# Binding a mixed hydrophobic and acidic helical surface

A binder for this site had to cover exposed hydrophobic side chains while satisfying the acids, hydroxyls and loop backbone around them. Burying a polar group strips away its water, a cost usually repaid only by a well-placed partner. The target was a four-helix bundle protein from Bacteroidota, possibly one domain of it.

Target sequence: MDTEFTKEQSFFRFEDLRIYNKALDYIDWVYNATMLFPEEHTKELISKFNSSAQAIAFYIAEGSARNKSQFVYYLKLAKSSVRECVVLTSMAEKQTYLTGTLVEESRNELKEMTKMLGALIGSLQRPNHRYKEKDNGGGNYQPEETVEVNKY

Starting 94-residue minibinder: MDKKVKRKIRIAFELTANMEGKVEQMEKLVGVKDPEIDKRKKRFRKAVKELKKAAKKLSADDKESQKRFDEAKQKVRKEYDKLMKAMKKVLAKQ

Co-folded model of the target and the binder:
Amino acid sequence: MDTEFTKEQSFFRFEDLRIYNKALDYIDWVYNATMLFPEEHTKELISKFNSSAQAIAFYIAEGSARNKSQFVYYLKLAKSSVRECVVLTSMAEKQTYLTGTLVEESRNELKEMTKMLGALIGSLQRPNHRYKEKDNGGGNYQPEETVEVNKY
Amino acid sequence: MDKKVKRKIRIAFELTANMEGKVEQMEKLVGVKDPEIDKRKKRFRKAVKELKKAAKKLSADDKESQKRFDEAKQKVRKEYDKLMKAMKKVLAKQ
């Protein structure tokens, strides 16, 4: 575990998760891109794209405050929100609101988050995984990176 | 320069260039001079210039610079929409 070496832990422990911070970066990406979508006929697309991106982070945060099996459940909901963003990226591409380069950027970020969420779910489902279930407002999960994730 | 600032600028510039390409394509389709189109082209080009100026001043530690950058993006979008609407109106008469 790298918790004793690197930095102070946040009061809200989910803020130390790498996947959570990755989701925040993607939310920022979507916000900055959708600000330049044409206004005509895009209100629903812009709203849904931003809300779906935000949901990734919301599910990670909520799940981190729960027991292990519930955390896995919320991480699967986060993966579902990632898939929604893949669809929304394609919708924006079809309308030419995003360039090919920006479509590729969005898809690469979403692919990486899918892999990170899958690895975290796999780590949590391994027998004898130590997971603190105590809710202190900062979440039960240890900070962002586990030794188990690095084995793969 | 901060990595997040670089990303914001790159996204904005790529999408603005995309808009400029669409404006150029629509101008070719219209094929005639029109005073309202000329007015809207000047305003759109000015908005793009102001966005580039705002990008040069953008800083992660300066909330005012971030506000000005976002406002400049919104102005580009608004002038783009007005320009495209003006060109579509002229094209519809042909």

The binder's helix 1 lay across the target's Trp29, Ala33, Leu36 and Leu102, while its helix 3 met the stretch from Asn32 to Glu39. Every structure here was modelled, and each effect on binding was a computed judgement of that model's interface, not a measurement. Each mutant was built on the running best and compared with it.

## The hydrophobic patch and its edges

Arg7His + Ile11Trp + Met19Tyr came out far behind the starting design in the prediction. No reliable binding pose emerged. The binder's Ile11 had nestled against the target's Trp29, Asn32 and Ala33, where tryptophan may have been too bulky, though the other edits could also have contributed.

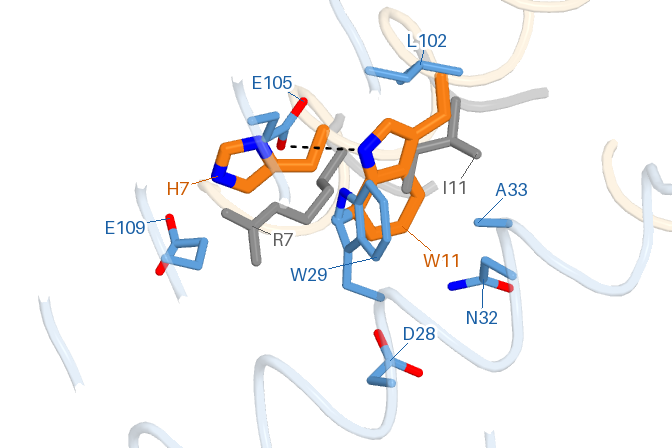
Ile11Trp and Arg7His near the target's Trp29, Asn32 and Ala33, with old side chains gray, new ones orange and target residues blue. Here and below, any dashes link polar atoms that lie close in one sampled model; only those that persist from model to model count as bonds in the text.

Arg7Phe + Tyr80Gln sharply reduced predicted binding. Phenylalanine lay against the target's Asp28, Trp29 and Asn32, where arginine had only grazed the surface. However, Gln80 gave up tyrosine's packing on the target's Pro38, and the binder's Lys4 lost its salt bridge to Asp25. The added aromatic contact apparently could not compensate.

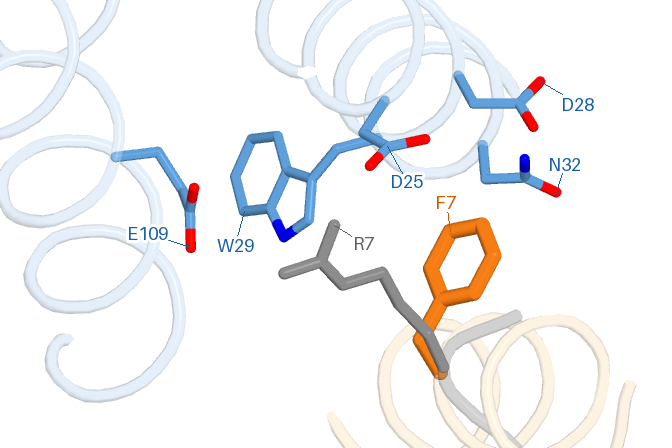
Arg7Phe beside the target's Asp28, Trp29 and Asn32.

## Helix 3 and the Glu39 loop

Lys73Arg + Asp81Thr came out ahead in the prediction and became the running best. Like lysine, Arg73 hydrogen-bonded to the target's Asn32 and packed on Met35 and Leu36. Thr81 kept aspartate's hydrogen bond to the target's Glu39 backbone without placing a negative charge beside that acid. Relieved repulsion was a plausible explanation, although neither edit was tested alone. The binder's Arg7 now also bonded to the target's Asp25 backbone.

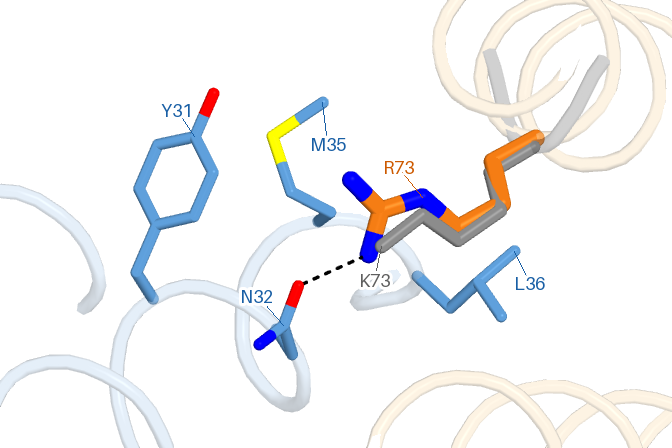
Lys73Arg beside the target's Asn32, Met35 and Leu36.

## Helix 1 along the threonines

Lys4Ser + Glu14Ser was predicted to be strongly deleterious. The binder's Lys4 had by now been making only glancing contact. Its Glu14, however, had hydrogen-bonded to and packed on the target's Thr99, and the shorter serine kept only the packing on Leu102, suggesting that reach mattered.

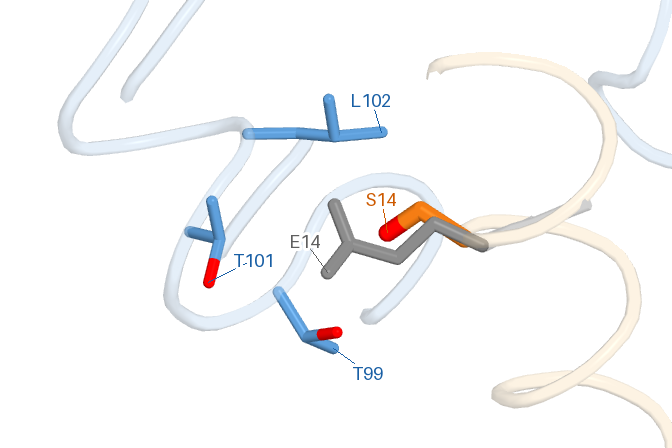
Glu14Ser near the target's Thr99, Thr101 and Leu102.

With Lys4Ser + Glu14Ser + Asn18Gly, predicted binding again fell steeply. Ser14 did hydrogen-bond to the target's Thr99 this time, but Gly18 lost asparagine's bond to the Thr96 backbone and most of its contact with Thr99. Glycine also tends to destabilize helices.

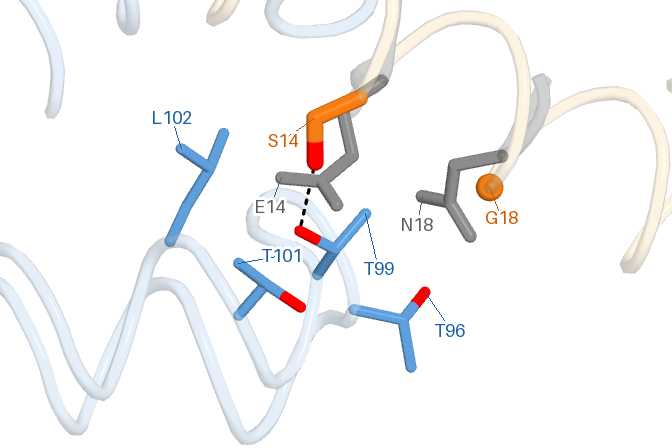
Glu14Ser and Asn18Gly near the target's Thr96, Thr99 and Leu102.

Lys4Ser + Asn18Gly also finished far behind in the prediction. Ser4 found a hydrogen bond to the target's Asp28, but the link from binder position 18 to Thr96 was again missing. Keeping the binder's Glu14 was therefore not enough to rescue these edits.

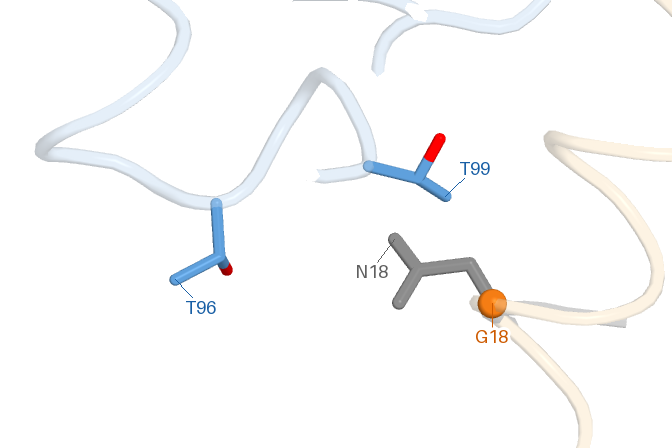
Asn18Gly beside the target's Thr96 and Thr99.

## The ends of the helix 1 interface

Arg7Tyr + Lys22Arg greatly reduced predicted binding. Tyr7 hydrogen-bonded to the target's Asp28, replacing arginine's salt bridge there and its bond to the Asp25 backbone. At the other end, Arg22 still bonded to the target's Thr96 but lost lysine's packing and backbone bond. Either end could have been responsible.

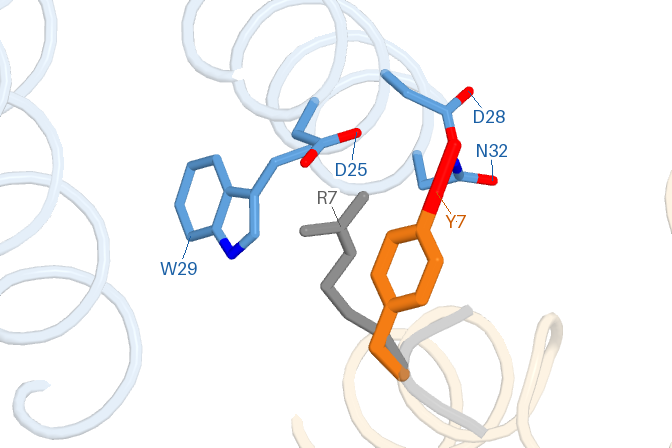
Arg7Tyr among the target's Asp25, Asp28 and Trp29.

Lys4Ser + Lys22Arg + Leu29Lys was predicted to be deleterious, though less severely. Here Arg22 reached the backbone of the target's Gln95 as well as Thr96, but lacked lysine's packing. Binder position 29 made no lasting target contact with either side chain. Extra hydrogen bonding did not guarantee a better outcome.

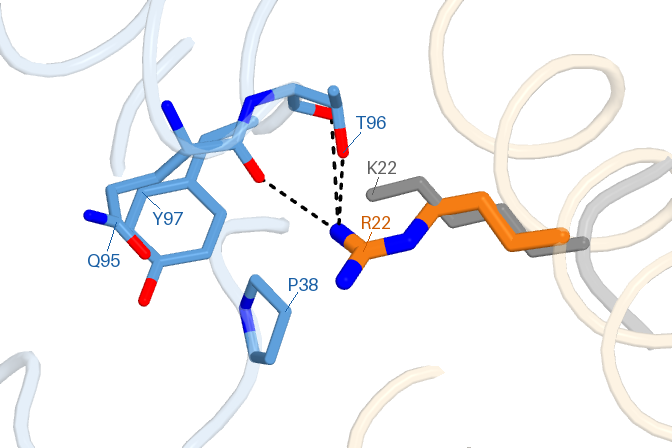
Lys22Arg beside the target's Gln95 and Thr96.

## Around Leu36 and Asn32

Lys8Gln + Leu15Phe + Arg77Glu came out far behind in the prediction. The model could not settle on a pose. The binder's Leu15 had fitted among the target's Ala33, Leu36, Leu98 and Leu102, so phenylalanine may have crowded the site. Glu77 would also have brought negative charge near the target's Glu39.

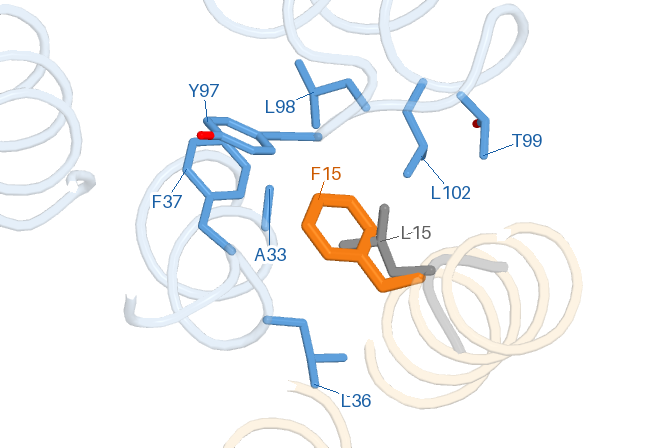
Leu15Phe, overlaid on the earlier design's pose, among the target's Ala33, Leu36, Leu98 and Leu102.

For Arg7Met + Thr16Trp, the predicted loss was large. Met7 packed on the target's Asp28, Trp29 and Asn32 but could not reproduce arginine's polar bonds. Trp16 found no consistent partner, and the binder's Val76 and Tyr80 lost their packing on the target's Leu36 and Pro38, respectively.

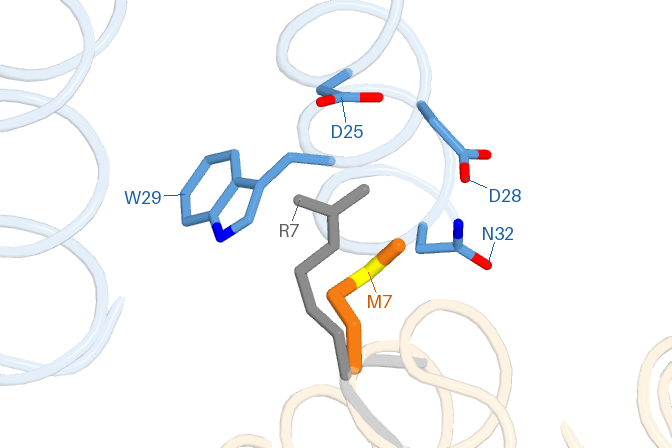
Arg7Met near the target's Asp25, Asp28 and Trp29.

Lys4Leu + Arg73Ile + Arg77Gln was predicted to be highly deleterious. Leu4 only brushed the target. Ile73 still covered the target's Met35 and Leu36 but could not hydrogen-bond to Asn32. Gln77 kept the bond to the target's Phe37 backbone while trading packing on Phe37 and Glu39 for Pro38. Removing positive charges beside an acidic surface may have added to the cost.

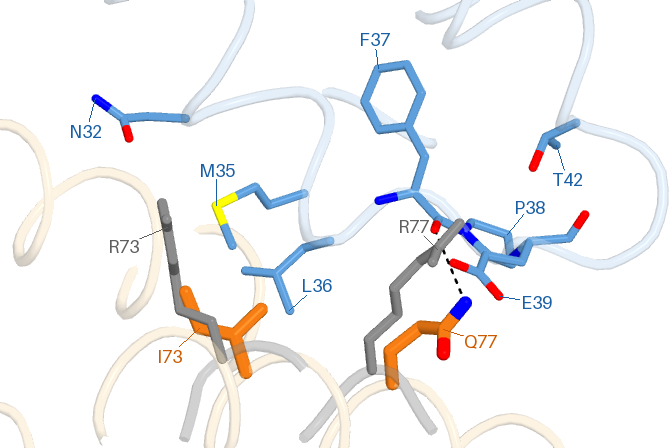
Arg77Gln and Arg73Ile along the target's Asn32, Leu36, Phe37 and Glu39.

Arg7Lys + Thr16Trp + Arg73Gln reduced predicted binding. Lys7 kept the charge but lost arginine's bonds to the target's Asp25 and Asp28, hinting that the guanidinium's geometry mattered. Gln73, like isoleucine, missed the target's Asn32, and Trp16 merely grazed Leu36. New hydrogen bonds elsewhere seemingly fell short of making up the difference.

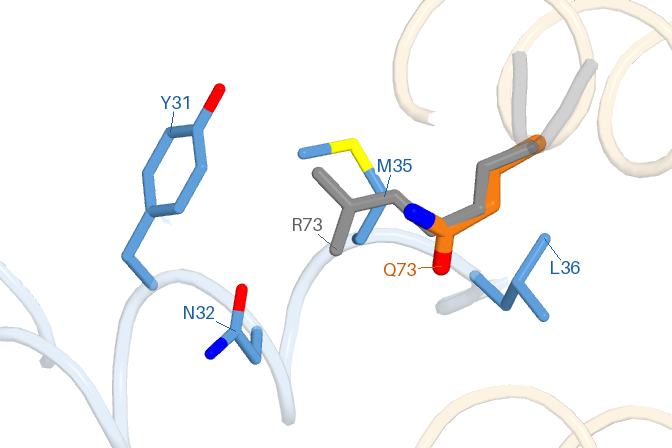
Arg73Gln near the target's Asn32, Met35 and Leu36.

Lys8Gln + Leu15Phe + Arg77His trailed far behind in the prediction. Again there was no trustworthy pose, so an acid at binder position 77 was not needed for this failure. Crowding by Phe15 remained plausible, but both mutants also carried Gln8 and lacked Arg77.

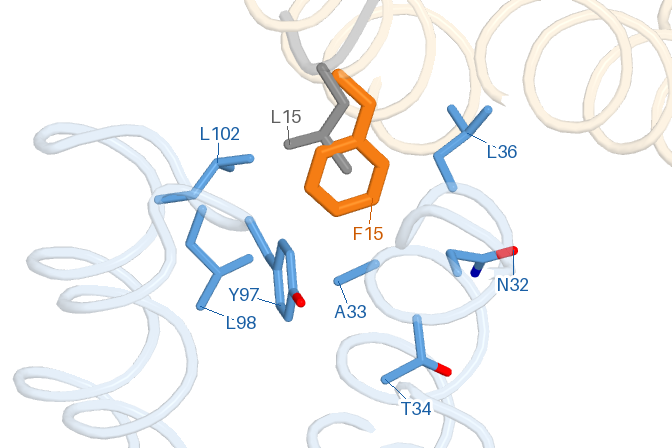
Leu15Phe, overlaid on the earlier design's pose, near the target's Ala33, Leu36 and Leu102.

Lys8Ser + Met19His + Leu29Lys improved predicted binding, and all three edits entered the running best. His19 replaced methionine's packing on the target's Leu36 with a hydrogen bond to its backbone, perhaps suiting a spot where the helix ends and carbonyls are exposed. Ser8 largely withdrew from the target's Asn32, and Lys29 stayed clear of the interface. The binder's Arg7 gained a salt bridge to Asp25. No single edit could be credited.

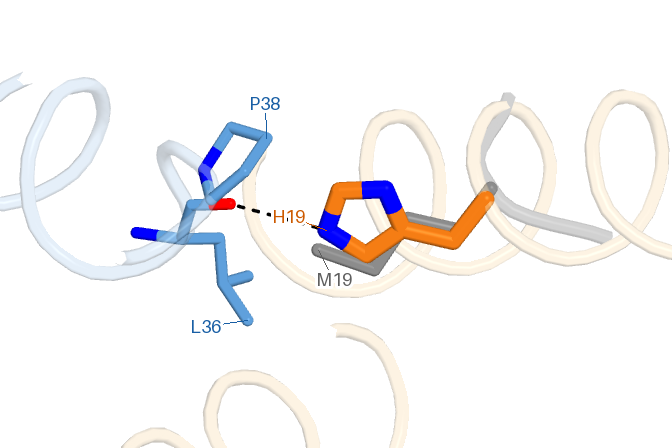
Met19His beside the target's Leu36 and Pro38.

## The loop from Thr96 to Thr99

Glu14Ser + Lys22Arg came out far behind this new running best in the prediction. The binder's Glu14 had bonded to and packed on the target's Thr99 and Thr101. Serine lost that packing and the Thr101 bond, although it removed a like charge near Glu105. Arg22 again lost the bond to the target's Thr96 backbone.

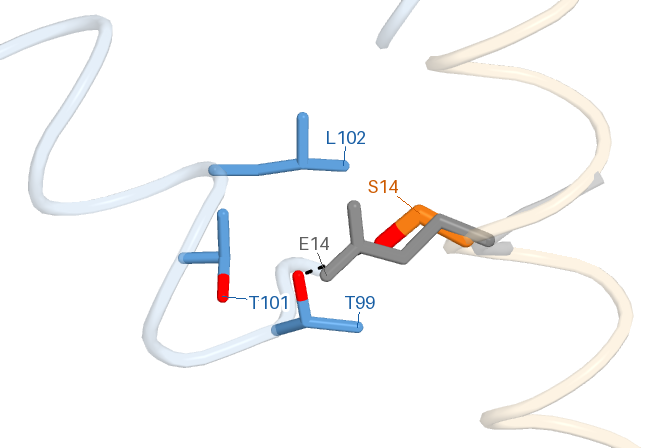
Glu14Ser facing the target's Thr99, Thr101 and Leu102.

Lys4Ser + Asn18Gly, repeated on this background, reduced predicted binding. Ser4 again reached the target's Asp28, but binder positions 18 and 22 both lost their bonds to the Thr96 backbone, suggesting that asparagine helped hold this region in place.

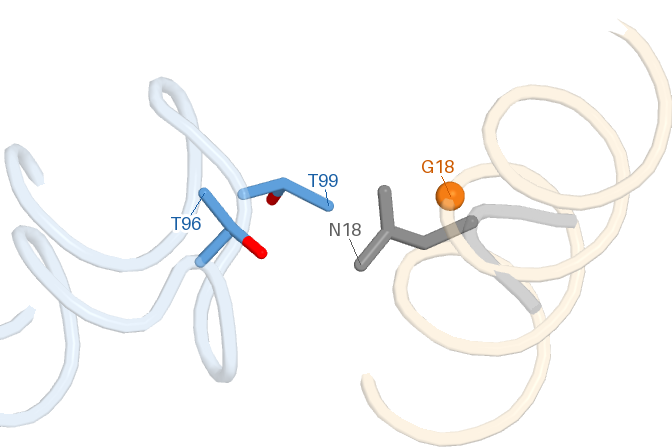
Asn18Gly near the target's Thr96 and Thr99.

Thr16Gln + Lys22Arg + Val76Ala was predicted to be strongly deleterious. Gln16, like threonine, only skimmed the target's Leu36, while Ala76 surrendered most of valine's packing there. Arg22 lacked lysine's packing and backbone bond at the target's Thr96. Both losses were plausible causes.

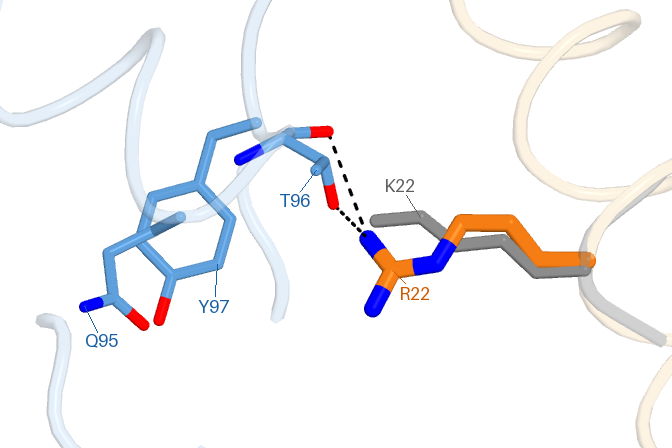
Lys22Arg next to the target's Gln95, Thr96 and Tyr97.

## What the target asks of a binder

The best design carried Lys8Ser + Met19His + Leu29Lys + Lys73Arg + Asp81Thr. It came out far ahead of the start in the prediction, with a confidently modelled interface.

Final sequence: MDKKVKRSIRIAFELTANHEGKVEQMEKKVGVKDPEIDKRKKRFRKAVKELKKAAKKLSADDKESQKRFDEARQKVRKEYTKLMKAMKKVLAKQ

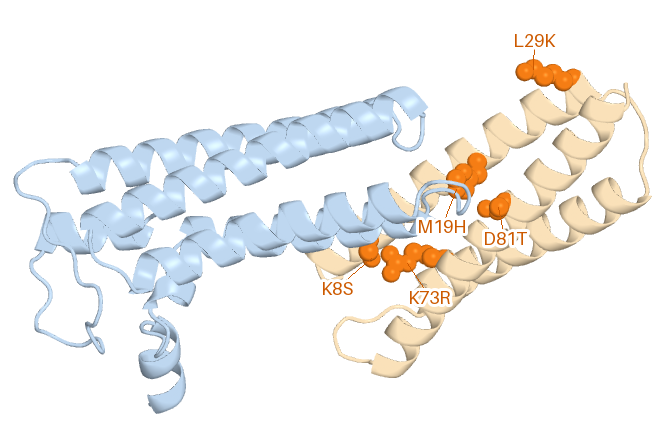
The final complex, with the target pale blue, the binder pale orange and side chains that differ from the start as orange spheres.

Because edits always came in groups, the preferences at individual positions were inferences. The predictions favored aliphatic side chains at binder positions 11, 15 and 76, covering the target's Trp29, Ala33, Leu36 and Leu102, with Tyr80 resting on Pro38.

Around that core, they favored well-placed polar groups. The binder's Arg7 paired with the target's Asp25 and Asp28, and the unedited Arg10 with Glu105. Its Glu14 reached Thr99 and Thr101, Asn18 and Lys22 held Thr96, and His19 bonded to the Leu36 backbone. On helix 3, Arg73 engaged the target's Asn32, Arg77 the Phe37 backbone, and neutral Thr81 the Glu39 backbone.

The predictions disfavored mutants with aromatics at binder positions 11 or 15, shortened side chains at 14, 18 or 76, or acids near the target's Glu39. Even keeping the charge, by swapping the binder's Arg7 for lysine or Lys22 for arginine, went with weaker predicted binding.